# Design review: a nanobody against an archaeal leucine-rich repeat domain-containing protein

Target, a leucine-rich repeat domain-containing protein from Archaea: MELVTYRGEQISKQEAYALWKIEEQINEVPEFIIEGHQVVRLNLANASLHDLKLLTPLTHLKKLHLRYTAVDDLSPLTPLTNLQELHLGGTSVSDISPLRELKQLRYLGLRYTYVSDVAPLKDLPHLELVDLVGTMVPKRDAKLDELRSKGVEVII

Starting nanobody, numbered sequentially along its chain: QVQLVESGGGLVQPGGSLRLSCAASGSSGRLLRVGWYRQAPGEQRESVASMDAAGKAAYADSVKGRFTISRDNAKNTVALQMNSLKPEDTAVYYCHAIYYIRGVPYEYWGQGTQVTVSS

Every structure, gain, loss and neutral effect described here is a computational estimate, not a measurement.

## Round 1: Positions 56 and 107

The binder takes two substitutions, lysine 56 to tryptophan in CDR2 and glutamate 107 to tryptophan in CDR3. Lys56 forms a salt bridge with target Asp72 and contacts target Ser92 and Tyr114, while Glu107 hydrogen-bonds to and rests against target Tyr112.

The variant is predicted to bind worse, so the starting design stays. No reliable pose emerges. Bulky rings may disrupt either set of polar contacts, but their effects cannot be separated.

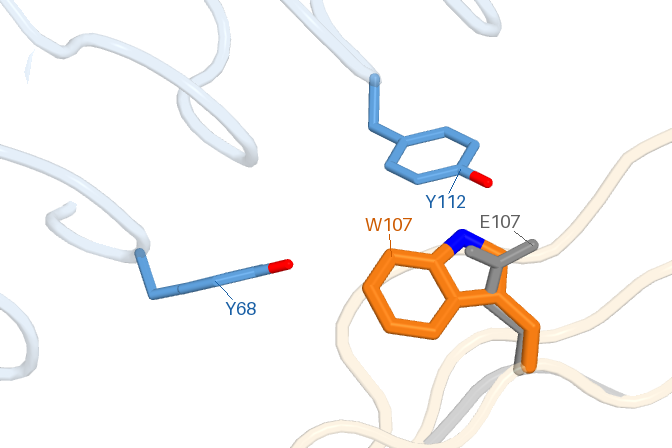
Glutamate 107 to tryptophan, overlaid on the earlier pose, with the old side chain gray, the new one orange and target Tyr68 and Tyr112 blue. Only one of the repeated predictions is pictured each time, with dashes for its possible hydrogen bonds; the description keeps to bonds found in a majority of the models.

## Round 2: Position 58

The substitution is alanine 58 to glycine in CDR2, removing a methyl group that lies against target Tyr114.

With glycine in place, predicted binding is much stronger, and this becomes the running best. Gly58 only grazes target Tyr114 and Met136. These contacts do not explain the gain, though extra room or backbone freedom may help CDR2 settle.

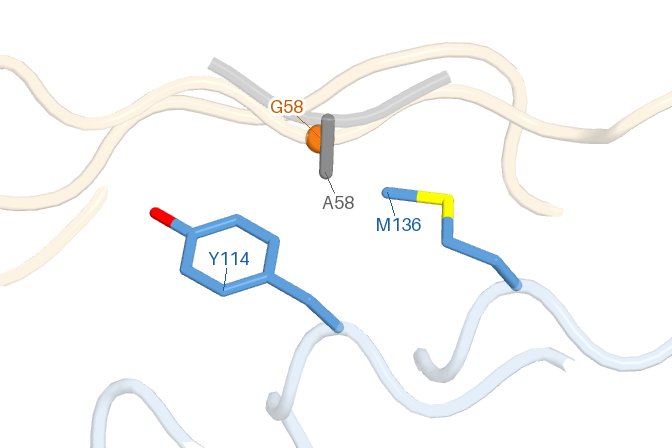
Alanine 58 to glycine, with target Tyr114 and Met136.

## Round 3: Position 56

This round changes lysine 56 to leucine. In the running best, the lysine hydrogen-bonds to the backbone of target Ser92 and lies along target Tyr114, which its own backbone also bonds to.

The substitution is computed to be very harmful to binding and is dropped. The variant cannot be placed with confidence. Leucine probably lacks the reach and charged tip that suit this polar patch.

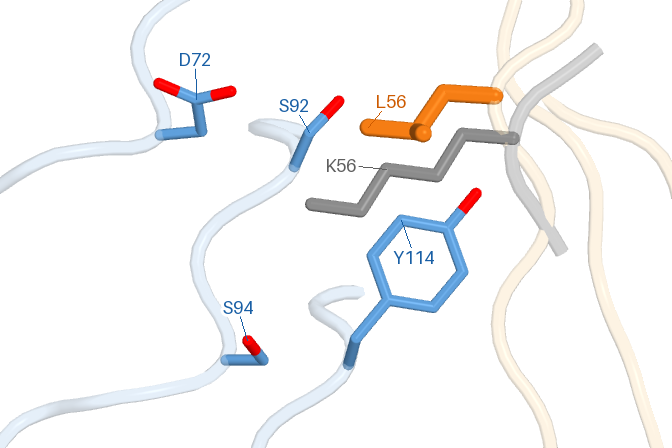
Lysine 56 to leucine, with target Asp72, Ser92, Ser94 and Tyr114.

## Round 4: Position 105

In CDR3, proline 105 to aspartate replaces a ring that sits against target Tyr68.

The aspartate variant is predicted to bind better and is carried forward. Asp105 keeps the Tyr68 contact and adds a salt bridge to target Arg67. That charge pairing is the likely benefit.

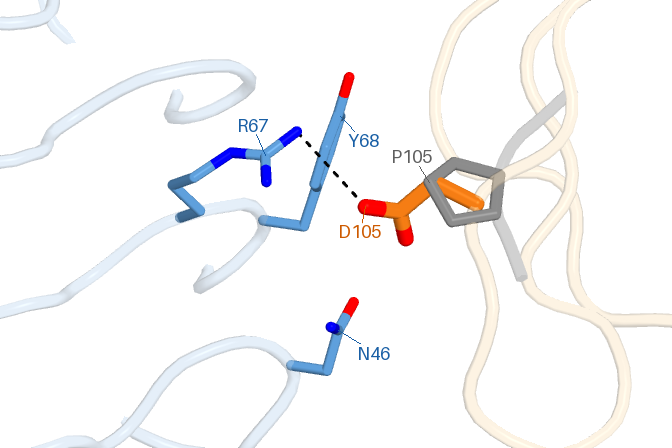
Proline 105 to aspartate, with target Asn46, Arg67 and Tyr68.

## Round 5: Position 50

In CDR2, serine 50 to phenylalanine enlarges a residue that lightly brushes target Tyr114 and Met136.

With phenylalanine, modelled binding is weaker than for the running best, so serine stays. Phe50 presses against target Thr113, Tyr114 and Met136, and binder Arg33 and Asp105 gain hydrogen bonds to the target's Gly134 backbone and Tyr68, respectively. However, Arg33 loses its bond to the target's Tyr112 backbone and its packing with Tyr114, and binder Glu107 no longer rests on Tyr112. The ring appears to displace more valuable contacts than it adds.

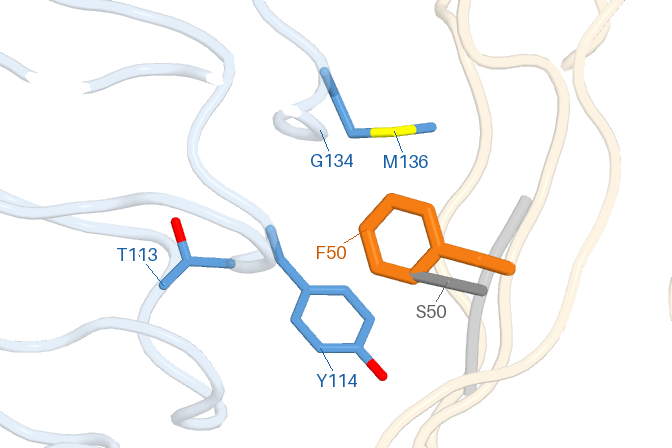
Serine 50 to phenylalanine, with target Thr113, Tyr114, Gly134 and Met136.

## Round 6: Position 56

The substitution is lysine 56 to histidine. Here the lysine pairs with target Asp72 and has both hydrogen bonds and packing with target Ser92 and Tyr114.

The change is predicted to do severe harm to binding and is discarded. His56 keeps only its backbone bond to Tyr114, and binder Asp52 loses a hydrogen bond and packing with that tyrosine. Shorter and mostly uncharged, histidine probably cannot stand in for lysine opposite Asp72.

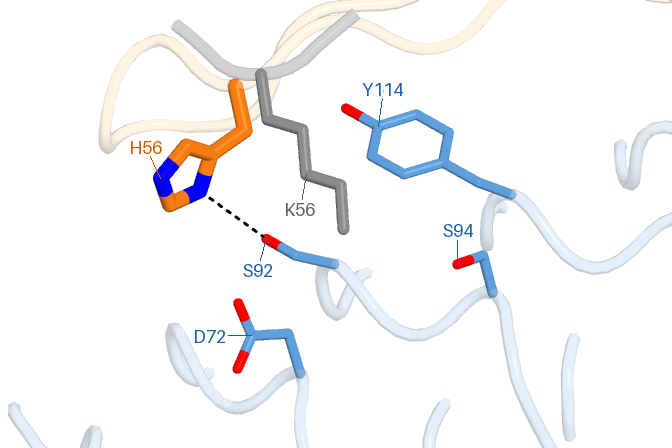
Lysine 56 to histidine, with target Asp72, Ser92, Ser94 and Tyr114.

## Round 7: Position 59

In CDR2, tyrosine 59 to glycine removes the side chain of a residue in marginal contact with target Met136.

The glycine variant is expected to bind worse and is not kept. The faint Met136 contact persists, so direct contacts offer no explanation. The tyrosine may support the binder's own structure.

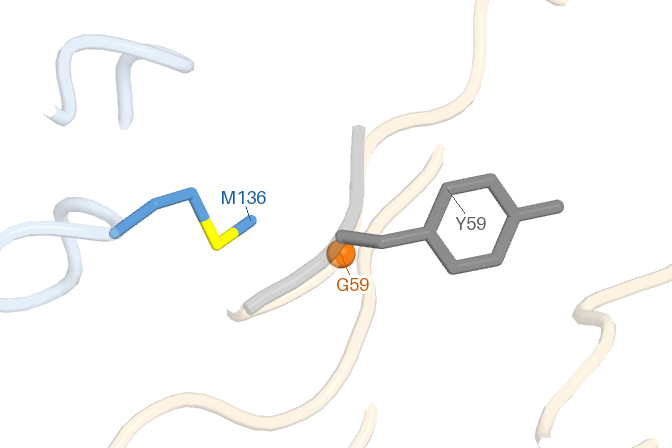
Tyrosine 59 to glycine, with target Met136.

## Round 8: Position 100

In CDR3, tyrosine 100 to arginine replaces a ring that leans on target Asn46.

With arginine in place, computed binding is stronger, giving a new running best. Arg100 hydrogen-bonds to Asn46, which suggests that a flexible donor suits this amide better than an aromatic ring does.

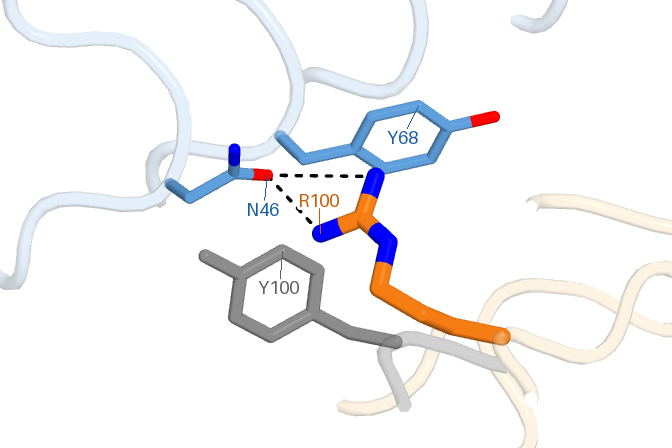
Tyrosine 100 to arginine, with target Asn46 and Tyr68.

## Round 9: Position 32

In CDR1, leucine 32 to glutamine alters a side chain nestled against target Tyr68.

The predicted effect on binding is strongly harmful, and leucine stays. Gln32 makes no lasting target contact. Binder Asp105 gains packing with Tyr68, but binder Lys56 loses its salt bridge to target Asp72 and its packing with target Ser92. Losing the hold on Tyr68 at position 32 may let the binder shift.

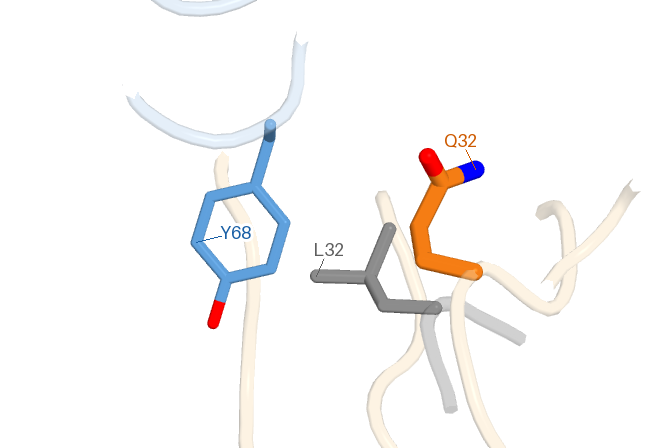
Leucine 32 to glutamine, with target Tyr68.

## Round 10: Position 59

The substitution is tyrosine 59 to isoleucine, where the binder just skims target Met136.

The isoleucine variant is predicted to bind worse and is set aside. Its contact with Met136 is equally slight and again leaves the loss unexplained. Taken with glycine, this suggests that the tyrosine supplies something beyond hydrophobic bulk.

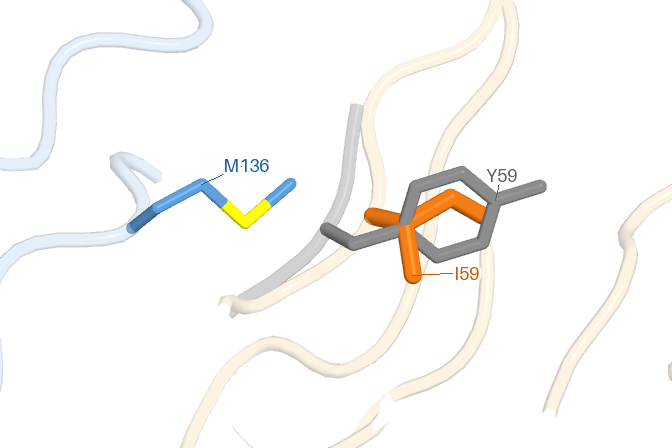
Tyrosine 59 to isoleucine, with target Met136.

## Round 11: Position 33

This round changes arginine 33 to asparagine in CDR1. The arginine hydrogen-bonds to the target's Thr91 and Tyr112 backbones and to its Tyr114, while lying against both tyrosines.

With asparagine, predicted binding is far weaker than for the running best, so arginine is retained. The bound arrangement becomes uncertain. Asparagine is probably too short to span these target loops.

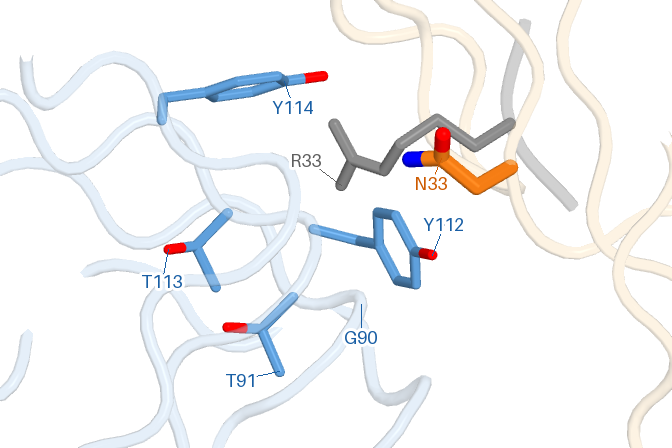
Arginine 33 to asparagine, with target Thr91, Tyr112 and Tyr114.

## Round 12: Positions 98 and 107

CDR3 takes isoleucine 98 to proline together with glutamate 107 to glutamine. Both original residues rest against target Tyr112, and the glutamate also hydrogen-bonds to it.

The pair is computed to be highly damaging to binding and is rejected. There is no dependable pose to inspect. Proline may distort the backbone and glutamine may weaken the hydrogen bond, but neither is tested alone.

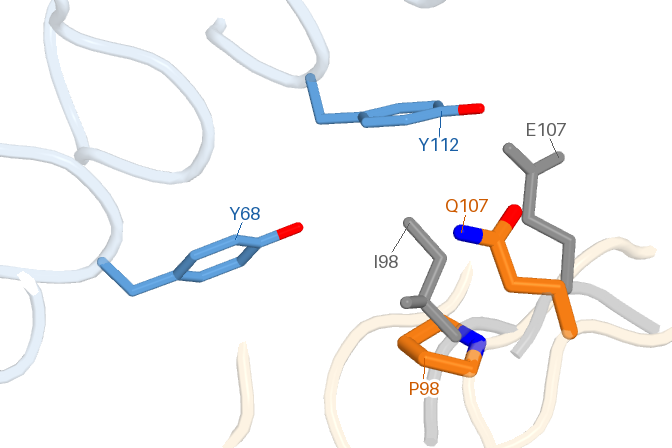
Isoleucine 98 to proline and glutamate 107 to glutamine, overlaid on the earlier pose, with target Tyr68 and Tyr112.

## Round 13: Position 98

Isoleucine 98 to phenylalanine puts an aromatic ring where the binder's branched side chain meets target Tyr112.

The phenylalanine variant is predicted to bind much worse, and isoleucine stays. Its placement on the target is unresolved. Since both residues are hydrophobic, size and shape probably matter here.

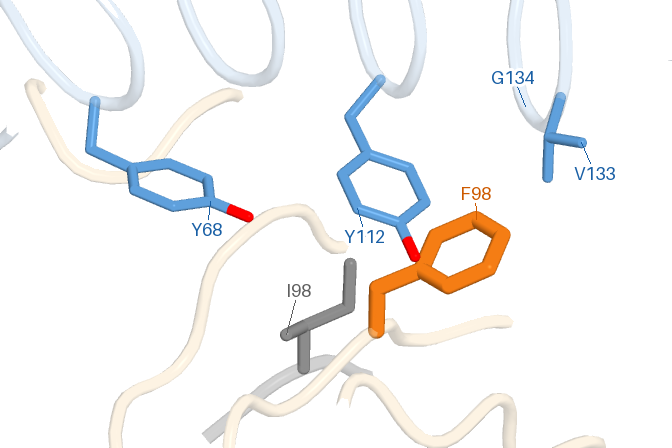
Isoleucine 98 to phenylalanine, with target Tyr68, Tyr112, Val133 and Gly134.

## Round 14: Positions 32 and 51

This round combines leucine 32 to arginine in CDR1 with methionine 51 to tyrosine in CDR2. Leu32 sits against target Tyr68, while Met51 scarcely reaches target Tyr114.

With both in place, modelled binding is stronger, and both join the running best. Arg32 keeps the Tyr68 packing and adds a hydrogen bond to target Asn46, while Tyr51 remains peripheral. Binder Lys56 gives up its bond to the target's Ser92 backbone and its packing with Tyr114. Unlike glutamine, arginine may be long enough to cover the ring and reach a polar partner, although either substitution could account for the gain.

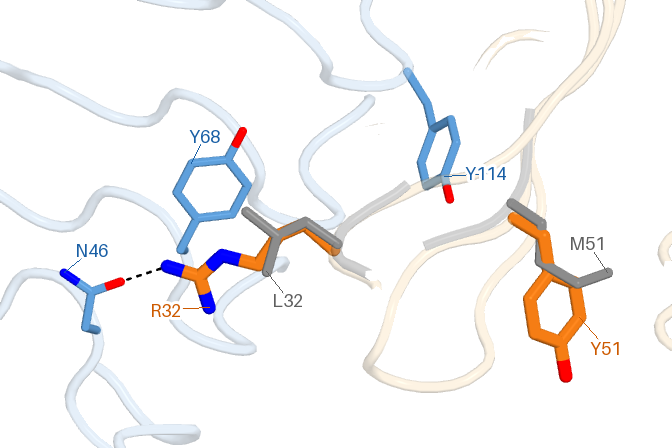
Leucine 32 to arginine and methionine 51 to tyrosine, with target Asn46, Tyr68 and Tyr114.

## Round 15: Position 106

In CDR3, tyrosine 106 to leucine changes a residue with no persistent target contact.

The substitution makes little difference to predicted binding, so the running best stands. Leu106 also lacks a stable target contact, which probably explains the tolerance. Binder Asp105 gains packing with target Tyr68, without evident benefit.

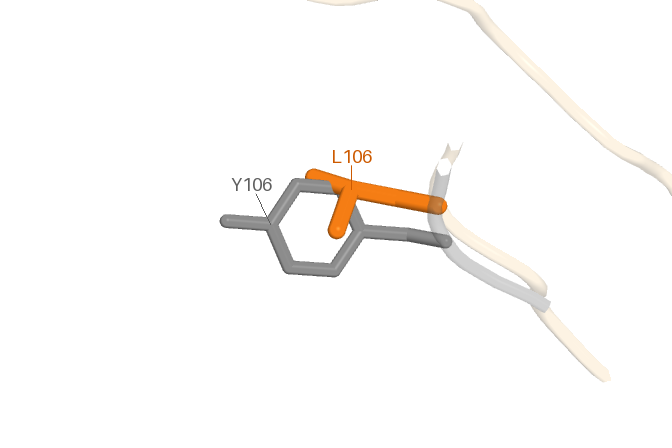
Tyrosine 106 to leucine, with no target residue near enough to draw.

## The final design

The overall best is the round 14 design, predicted to bind far better than the start, with a confidently modelled interface. It carries leucine 32 to arginine, methionine 51 to tyrosine, alanine 58 to glycine, tyrosine 100 to arginine and proline 105 to aspartate.

Final sequence: QVQLVESGGGLVQPGGSLRLSCAASGSSGRLRRVGWYRQAPGEQRESVASYDAAGKAGYADSVKGRFTISRDNAKNTVALQMNSLKPEDTAVYYCHAIYRIRGVDYEYWGQGTQVTVSS

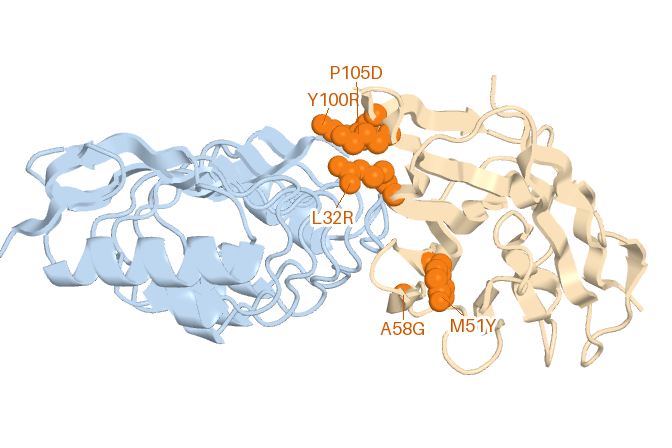
The final complex, with the target pale blue, the binder pale orange and side chains that differ from the start as orange spheres.

## What this target wants

The predictions favor a binder built around target Tyr112 and Tyr114. On the binder, this means long, hydrogen-bonding Arg33 across both rings, polar Asp52 at Tyr114, and branched Ile98 alongside His96 and Glu107 at Tyr112. Binder Lys56 supplies a long, positive side chain opposite target Asp72. Framework Glu43, Gln44 and Arg45 meet target Lys139 and Arg140, but no substitution probes them.

Around this core, the predictions favor binder Gly58, small Ser50 and aromatic Tyr59. Position 32 appears to need a side chain that holds target Tyr68, with arginine tested only alongside binder Tyr51. Binder Arg100 and Asp105 each improve predicted binding when introduced, though neither is among the final model's main contacts.

The computed results argue against shortening binder Arg33, replacing Lys56 with an uncharged residue, putting glutamine at 32, or placing phenylalanine at 50 or 98.